Working through substitutions in a nanobody against an AlpA family phage regulatory protein

The target is an AlpA family phage regulatory protein from Halieaceae, possibly just one domain of it: MKNIQNSHASPGKSSELPAFISIKQLQAMLGGKSRSTINRWRNDGHLPPPIQIGANTVVWPLEEILQWRDSLIHGGA
The binder is a nanobody, and this is the sequence everything starts from: EVQLVESGGGLVQAGESLRLSCAASGSNLRITAMGWYRQPPGKQREGVAAITSFSSTVYAESVKGRFAISKANAKNTVYLQMNSLRPEDTAVYYCKVWEGLSSYWGQGTQVTVSS

Here is the predicted structure of the unmutated complex.
């Protein structure tokens, strides 16, 4: 009955990321880039701008980050 | 270039409701998110709510359950329904639009909630 061994039931996979991600999640998606690198990209306009929520929390829409990262992999078209 | 027109602010009593709207205009808009920020008197500007082009929403804890963000894609317009208003919701409210790798601010609209 449950003999299929190649299911997507692996716990802790990054595919379970929320619709809005934190800077820690963004760093992980980018291979562990430092906060200073992320902040430089924000300031230079190379990264999709974050959304501030409340006074001190910044998040990024996951789908926008995925599309942006894909453009870098393909040479930005 | 994106131009934003905000409306809907005003003076209300605590417990009442207001609806803010913000219409974005410009050629070939590729809006990825729209949202609302506020700056209370003497305080820093803070994020209130945002909605993405995929209709995902996020809210500040202080407004969850009272405020609802929505959009009308055909009009490039974002709305903020503000229910059960409190004096601490008094602030200048700003629309913000994310387009491409840029973002744009509205001029702000005053919301004043008296007890």
């Amino acid at each position: 009955m449950k003999n299929i061994q190649n299911s997507h039931a692996s716990p802790g996979k990054s595919s379970e990321l929320p619709a809005f991600i934190s800077i820690k999640q963004l760093q992980a998606m980018l291979g562990g880039k430092s906060r200073s690198t992320i902040n430089r990209w924000r300031n230079d306009g190379h990264l999709p701008p974050p959304i501030q929520i409340g006074a001190n929390t910044v998040v990024w829409p996951l789908e926008e980050i995925l599309q942006w990262r894909d453009s870098l992999i393909h040479g930005g078209a | 270039e994106v131009q934003l027109v905000e409306s809907g602010g005003g003076l209300v009593q605590a417990g009442e409701s207001l609806r803010l709207s913000c219409a974005a205009s410009g050629s070939n808009l590729r809006i990825t998110a729209m949202g609302w920020y506020r700056q209370p008197p003497g305080k820093q500007r803070e994020g209130v709510a945002a909605i993405t082009s995929f209709s995902s929403t996020v809210y500040a804890e202080s407004v969850k359950g009272r405020f609802a963000i929505s959009k009308a894609n055909a009009k490039n317009t974002v709305y903020l329904q503000m229910n059960s208003l409190r004096p601490e919701d008094t602030a200048v409210y700003y629309c913000k639009v994310w387009e491409g790798l840029s973002s744009y601010w509205g001029q702000g609209t005053q919301v004043t909630v008296s007890s």

Numbering simply runs along each chain as shown. Everything below, structures and outcomes alike, is a computer prediction based on how a model rates the interface, and nothing has been measured in a lab.

The site on the target combines a short strand (Ile51, Gln52, Ile53), a proline-rich loop (Pro48, Pro49, Pro50), Phe20 and Pro61 from other loops, and a helix carrying Glu63, Glu64 and Gln67. In the starting pose, the binder's CDR2 covers Phe20, Ile53, Pro61 and Glu63. In CDR3, Trp98 packs on Pro49 and Ile51 and hydrogen-bonds to the backbone of Pro50, while Leu101 packs on Pro48. Thr32 in CDR1 sits on Glu64. From the framework, the Tyr37 side chain hydrogen-bonds to the backbone of Gln52, and Gly47 pairs backbone to backbone with Gly54.

The first trial is A33L/Y59V. In the binder, Ala33 (CDR1) only grazes the target's Ile51, and Tyr59 (CDR2) only grazes Ile53. Against the incumbent, A33L/Y59V is predicted to leave a poorer binder, so the starting design stays. Leu33 now packs on Phe20 and Pro61, but the whole pose is different. A likely reason is that the larger leucine doesn't fit the original arrangement, though Y59V may share the blame.

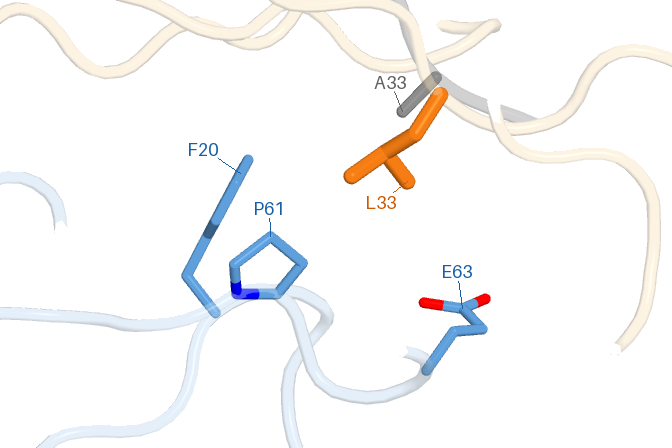
Close-up of A33L, with the old side chain in gray, the new one in orange and the target's Phe20, Pro61 and Glu63 in blue. Only one of the repeated predictions is pictured each time, with dashes for its possible hydrogen bonds; the text follows the consensus of the predictions, so the two can differ.

Next comes V58P/L101Q. Val58 of the binder packs on Phe20 and Ile53, and Leu101 packs on Pro48. With V58P/L101Q, the binder is predicted to hold the target far less firmly, and the incumbent is kept. The model gives no pose for this variant that can be trusted, so there are no new contacts to read. Putting polar glutamine in place of a greasy leucine beside a proline probably doesn't help, but proline at 58 could matter as much.

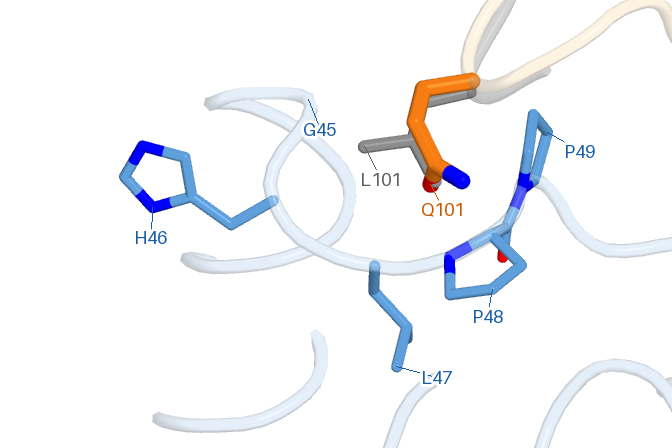
Close-up of L101Q, laid onto the earlier design's pose, with target residues Gly45, His46, Leu47, Pro48 and Pro49.

The third trial, F54S/S56N, stays in CDR2. Phe54 packs on the target's Glu63, and Ser56 packs on Phe20. Engagement of the target by the F54S/S56N variant is predicted to strengthen plainly, and it becomes the new incumbent. Ser54 hydrogen-bonds to Glu63, and Asn56 reaches Ala19 as well as Phe20. A small hydroxyl probably suits a charged carboxylate better than an aromatic ring does, but the two changes aren't separated.

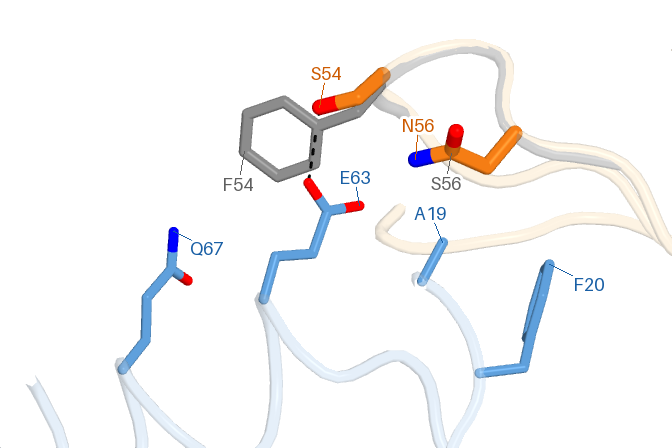
Close-up of S56N and F54S with target residues Ala19, Phe20, Glu63 and Gln67.

From that design, the next trial is T52R/T57F. Thr52 packs on Phe20 and Pro61 and hydrogen-bonds to Glu63, while Thr57 just brushes Phe20. In this model, T52R/T57F appears to leave the binder much worse at binding the target, so it is dropped. The pose changes, and neither Arg52 nor Phe57 keeps a lasting contact. Two much larger side chains may simply not fit where the threonines did.

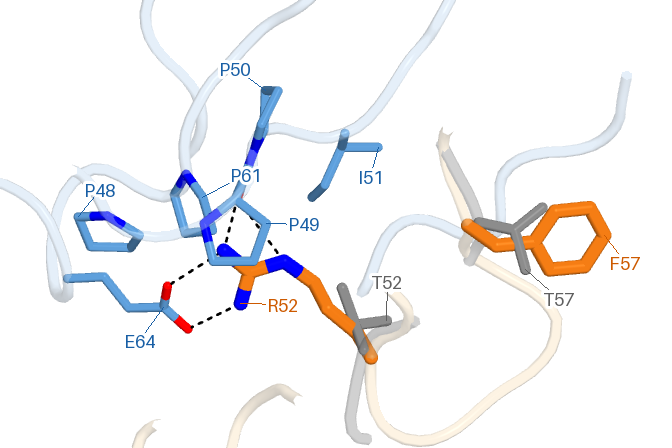
Close-up of T52R and T57F, the old binder laid onto the new pose, with target residues Pro48, Pro49, Pro50, Ile51, Pro61 and Glu64.

S54Y/N56G revisits two CDR2 positions. Ser54 holds its hydrogen bond to Glu63, and Asn56 packs on Ala19 and Phe20. Against the target, S54Y/N56G makes for a far worse binder by prediction, and the incumbent stands. No dependable pose comes out. Glycine has no side chain to cover Ala19 and Phe20, which may be part of it, alongside the bulk of Tyr54.

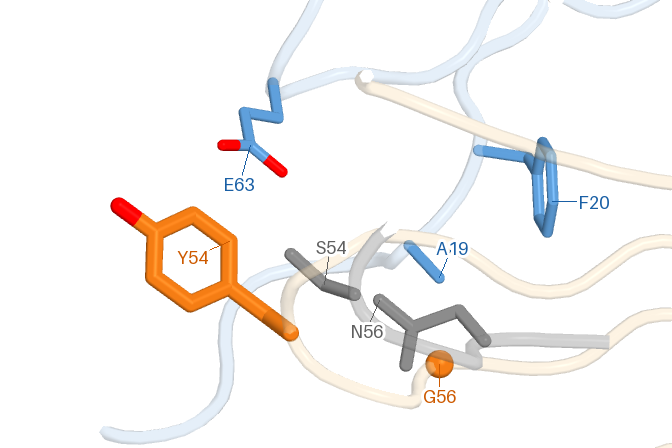
Close-up of N56G and S54Y with target residues Ala19, Phe20 and Glu63.

A33L returns, now paired with S53T. Ala33 grazes Ile51, and Ser53 sits loosely near Glu63 and Glu64. Against the incumbent, A33L/S53T is predicted to leave a much poorer binder, and it isn't carried forward. Leu33 packs on Pro61 and Glu63, and Thr53 stays only loosely near Glu63. The pose shifts, costing Thr32 its packing on Glu64 and Tyr37 both its contacts with Gln52. The added bulk at 33 plausibly pushes the binder out of place.

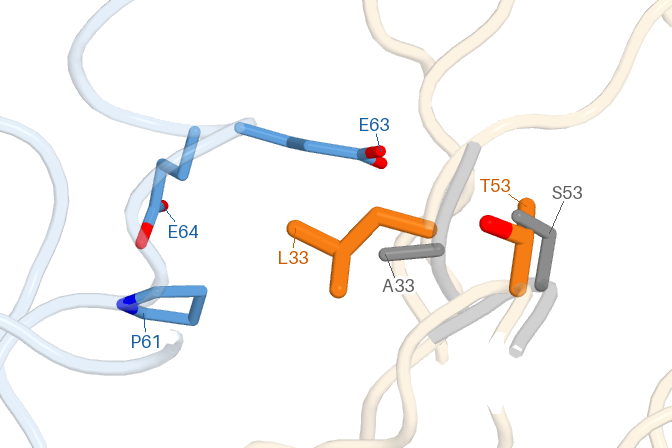
Close-up of A33L and S53T, the old binder laid onto the new pose, with target residues Pro61, Glu63 and Glu64.

T57W/W98E touches CDR2 and CDR3. Thr57 brushes Phe20, while Trp98 packs on Pro49 and Ile51 and hydrogen-bonds to the backbone of Pro50. With T57W/W98E, the binder is predicted to hold the target far less firmly, so the incumbent remains. The model can't settle on a pose. Swapping a large aromatic for a charged glutamate against proline and isoleucine is a likely problem, though T57W came along too.

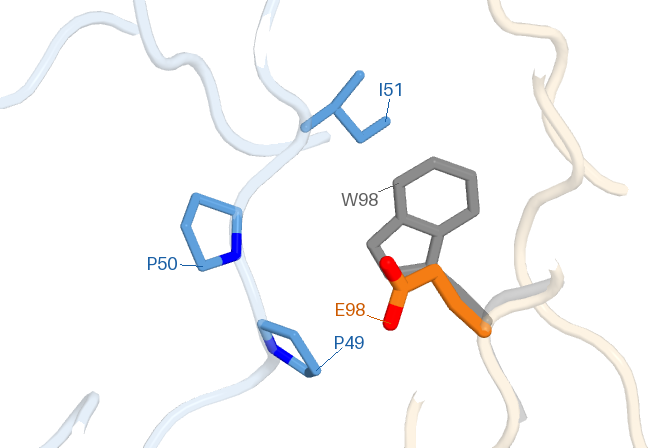
Close-up of W98E, laid onto the earlier design's pose, with target residues Pro49, Pro50 and Ile51.

In T32K/T52F, Thr32 starts out packed on Glu64, and Thr52 on Phe20 and Pro61 with a hydrogen bond to Glu63. Engagement of the target by the T32K/T52F variant is predicted to wane sharply, and the design is set aside. On charge alone, lysine near Glu64 looks reasonable. Without a believable pose, the contacts can't say why it fails, although Phe52 cannot make the side-chain hydrogen bond that Thr52 made.

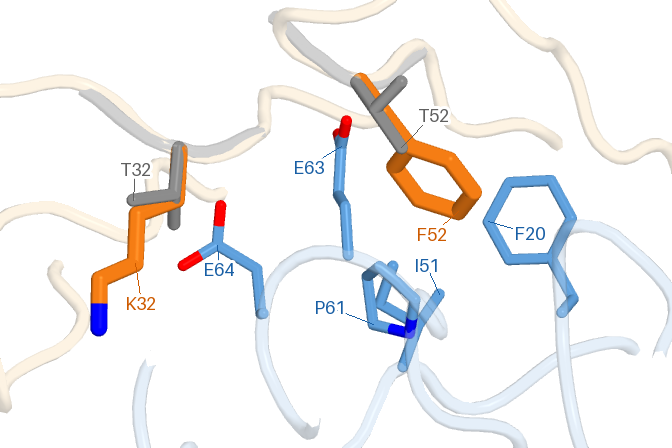
Close-up of T52F and T32K, laid onto the earlier design's pose, with target residues Phe20, Ile51, Pro61, Glu63 and Glu64.

G100V/S102I works in CDR3, where Gly100 and Ser102 both lie loosely against Pro49. In this model, G100V/S102I appears to leave the binder much worse at binding the target, and the incumbent is unchanged. Oddly, contacts increase: Val100 comes near Pro48, Pro49 and Glu64, Thr32 hydrogen-bonds to Glu64, and Leu101 packs on Leu47. The contacts don't explain the drop.

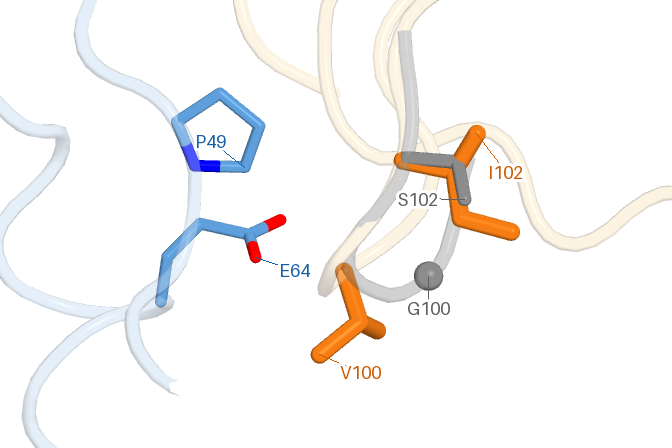
Close-up of G100V and S102I with target residues Pro49 and Glu64.

T52S/S53P goes back to CDR2. Thr52 has its contacts with Phe20, Pro61 and Glu63, and Ser53 lies loosely near Glu63 and Glu64. Against the target, T52S/S53P makes for a binder predicted to be about the same, so the incumbent is retained. Ser52 keeps Phe20 and the hydrogen bond to Glu63 but loses Pro61, which Ala33 picks up. Pro53 packs on Glu63, Ala33's backbone hydrogen-bonds to Glu64, and Ala50 packs on Phe20. Meanwhile Thr32 loses Glu64 and Asn56 loses Phe20. Gains and losses seem to offset each other.

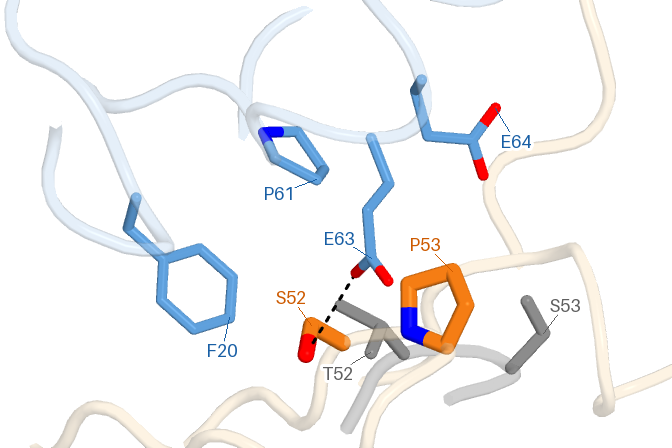
Close-up of T52S and S53P with target residues Phe20, Pro61, Glu63 and Glu64.

Position 53 comes up again in S53R/V58I. Ser53 has only those loose contacts with Glu63 and Glu64, and Val58 packs on Phe20 and Ile53. Against the incumbent, S53R/V58I is predicted to leave a plainly better binder, and it takes over as the incumbent. Arg53 packs on Glu63, hydrogen-bonds to it through its backbone, forms a salt bridge with Glu64 and hydrogen-bonds to Gln67. Ser54 adds a backbone hydrogen bond to Glu63, and Ile58 packs on the same two residues as before. A positive charge beside two glutamates is the likely benefit, but the pair was never split.

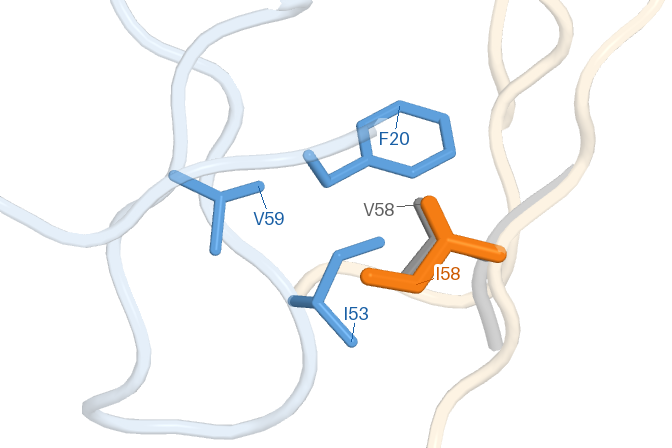
Close-up of V58I with target residues Phe20, Ile53 and Val59.

On the new incumbent, the next trial is T32S/S55G. Thr32 packs on Glu64, and Ser55 has no lasting contact with the target. With T32S/S55G, the binder is predicted to hold the target about as firmly as before, so nothing is carried forward. Ser32 still packs on Glu64 and now hydrogen-bonds to it, while Gly55 remains out of contact. Serine is small and polar like threonine, which probably explains the small effect.

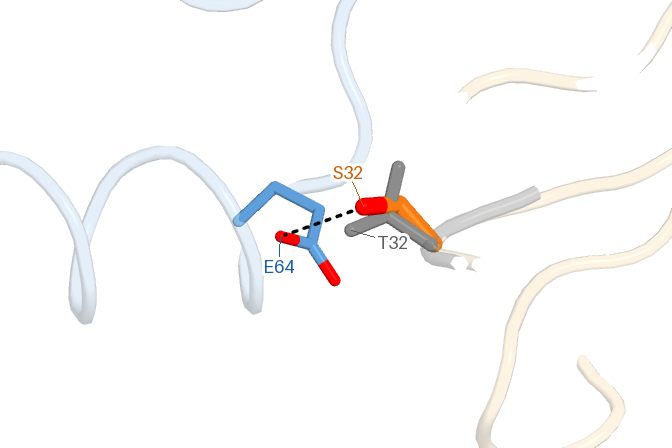
Close-up of T32S with target residue Glu64.

N56R/K96L pairs a CDR2 change with one in CDR3. Asn56 packs on Ala19 and Phe20, and Lys96 makes no lasting contact. Engagement of the target by the N56R/K96L variant is predicted to wane badly, and the incumbent stays. There is no trustworthy pose to inspect. Arginine may be too large and charged for the spot by Ala19 and Phe20, but K96L can't be cleared.

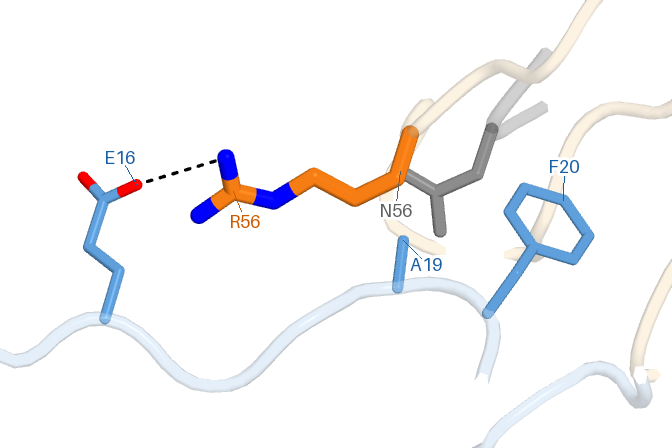
Close-up of N56R with target residues Glu16, Ala19 and Phe20.

T32L/L101V changes Thr32, which packs on Glu64, and Leu101, which packs on Pro48. In this model, T32L/L101V appears to leave the binder much worse at binding the target, and it is discarded. Again the pose is unreliable. Leucine offers Glu64 no polar group, and valine is shorter than the leucine it replaces, so either could contribute.

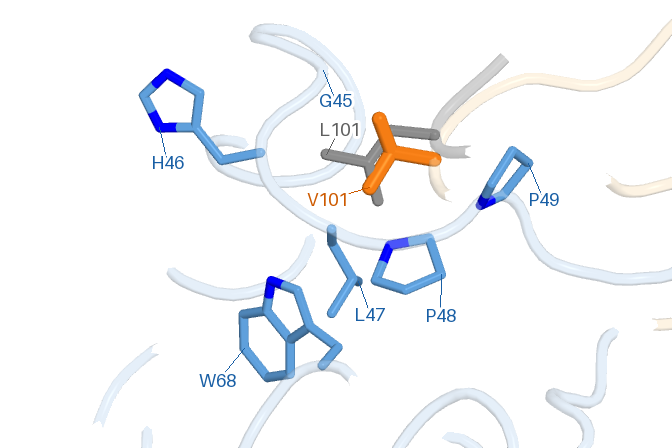
Close-up of L101V with target residues Gly45, His46, Leu47, Pro48, Pro49 and Trp68.

In A50F/L101K, Ala50 (CDR2) starts out packed on Ile51 and Leu101 on Pro48. Against the target, A50F/L101K makes for a worse binder by prediction, and the incumbent holds. Phe50 packs on Ile51 and Ile53, and the Lys101 side chain hydrogen-bonds to the backbone of Gly45. But the pose shifts: Gly47 loses its backbone pairing with Gly54, Asn56 loses Phe20, and Ile58 loses Ile53. The large ring at 50 probably forces some of that movement.

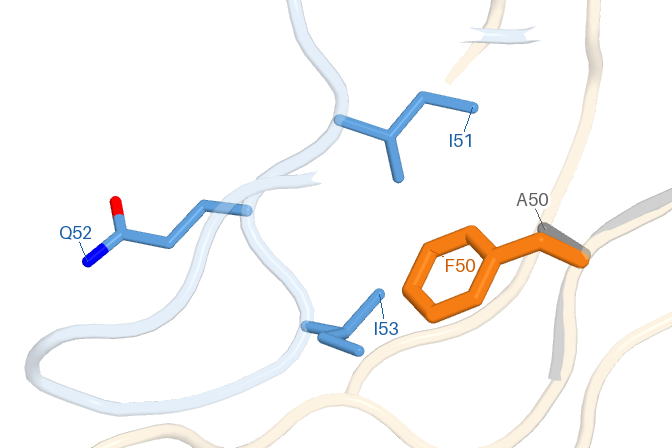
Close-up of A50F, the old binder laid onto the new pose, with target residues Ile51, Gln52 and Ile53.

T32I/A50P hits two familiar positions, Thr32 on Glu64 and Ala50 on Ile51. Against the incumbent, T32I/A50P is predicted to leave a much poorer binder, so it goes no further. Ile32 still packs on Glu64, and Pro50 packs on Phe20, Ile51 and Ile53. The one listed loss is Arg53's backbone hydrogen bond to Glu63, which seems too little to account for so large a fall.

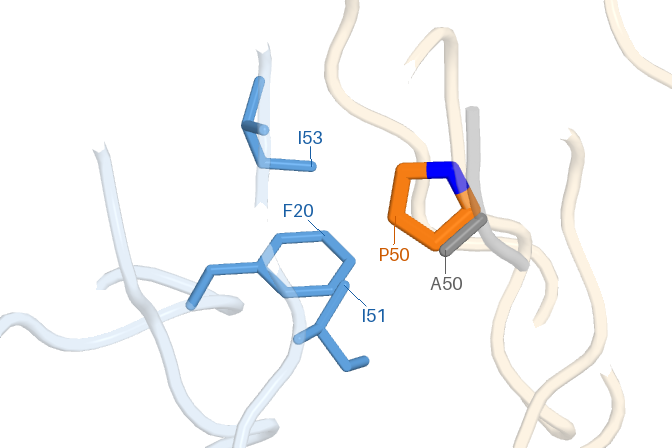
Close-up of A50P with target residues Phe20, Ile51 and Ile53.

T32R/L101I starts from the same Thr32 contact with Glu64 and Leu101 contact with Pro48. With T32R/L101I, the binder is predicted to hold the target far less firmly, and the incumbent is kept. No pose can be relied on. Arginine has the right charge for Glu64, so its size may be the trouble, but L101I could equally be responsible.

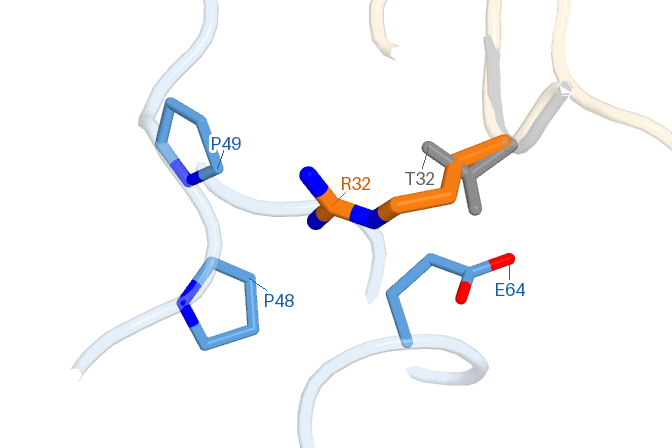
Close-up of T32R, laid onto the earlier design's pose, with target residues Pro48, Pro49 and Glu64.

N56F/W98I replaces Asn56, packed on Ala19 and Phe20, and Trp98, which covers Pro49 and Ile51 and hydrogen-bonds to the backbone of Pro50. Engagement of the target by the N56F/W98I variant is predicted to wane severely, and the incumbent survives. The pose is too uncertain to interpret. Isoleucine is greasy but smaller than tryptophan and has no side-chain hydrogen bond to offer, a likely part of the loss.

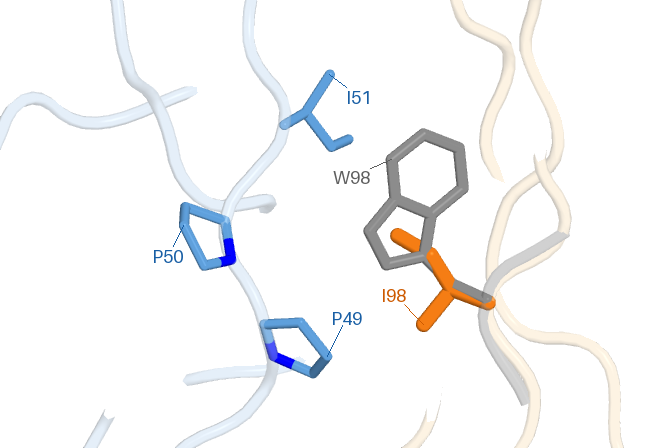
Close-up of W98I, laid onto the earlier design's pose, with target residues Pro49, Pro50 and Ile51.

R53Y/T57V tests Arg53, with its contacts to Glu63, Glu64 and Gln67, together with Thr57, which brushes Phe20. In this model, R53Y/T57V appears to leave the binder much worse at binding the target, so the incumbent is not replaced. No firm pose emerges. Tyrosine can't form the salt bridge to Glu64, which probably hurts, with T57V as a second suspect.

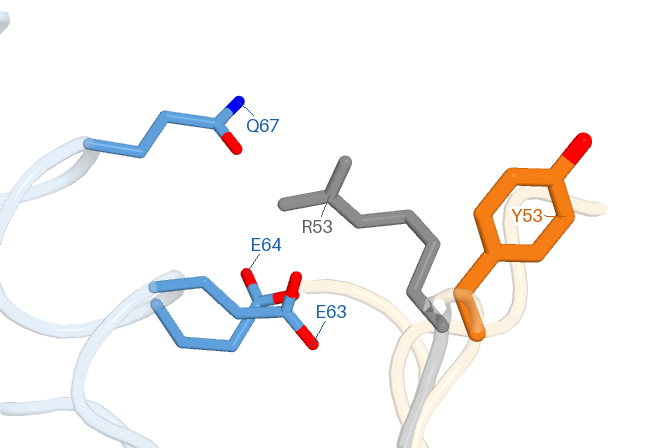
Close-up of R53Y, laid onto the earlier design's pose, with target residues Glu63, Glu64 and Gln67.

That makes the S53R/V58I design the overall best. It carries S53R, F54S, S56N and V58I relative to the start, and is predicted to bind far better, with moderate confidence in its interface: EVQLVESGGGLVQAGESLRLSCAASGSNLRITAMGWYRQPPGKQREGVAAITRSSNTIYAESVKGRFAISKANAKNTVYLQMNSLRPEDTAVYYCKVWEGLSSYWGQGTQVTVSS

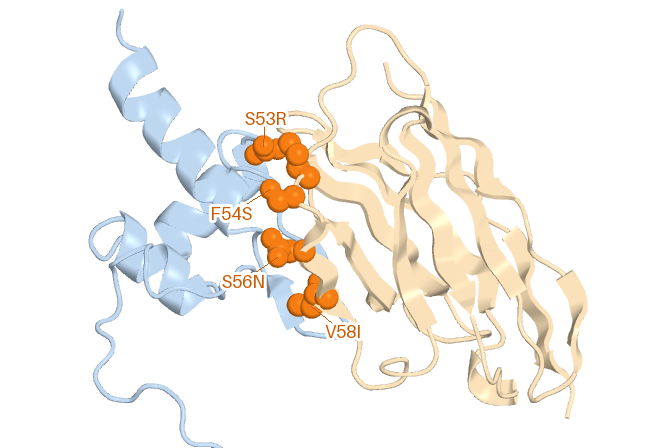
The whole final complex, with the target in pale blue, the binder in pale orange and the side chains that differ from the start as orange spheres.

So what does this target want? The predictions favor a CDR2 that answers the acidic helix with charge and small polar groups: arginine at 53 for Glu63, Glu64 and Gln67, and serine at 54 for Glu63. Tyrosine did poorly at both, though always with a partner change. Position 56 favors asparagine against Ala19 and Phe20; glycine, arginine and phenylalanine all came with large predicted losses. Position 58 wants a branched greasy side chain on Phe20 and Ile53, valine or isoleucine, and the one proline trial went badly.

Keep 52 small and hydroxyl-bearing: serine is tolerated in place of threonine, while arginine and phenylalanine sit in failed pairs. The same goes for 32 beside Glu64, where serine is tolerated but lysine, arginine, leucine and isoleucine all appear in losing pairs. A positive charge near a glutamate is evidently not enough by itself; it has to suit the position.

In CDR3, keep Trp98 on Pro49, Pro50 and Ile51, and Leu101 on Pro48, since no trial that replaced either one held up. Keep alanine at 33 and 50, where the larger residues tried always accompanied a loss. Be wary of bulk at 57 and 100 too. Nearly all of these lessons come from paired changes, so single substitutions would be the way to firm them up.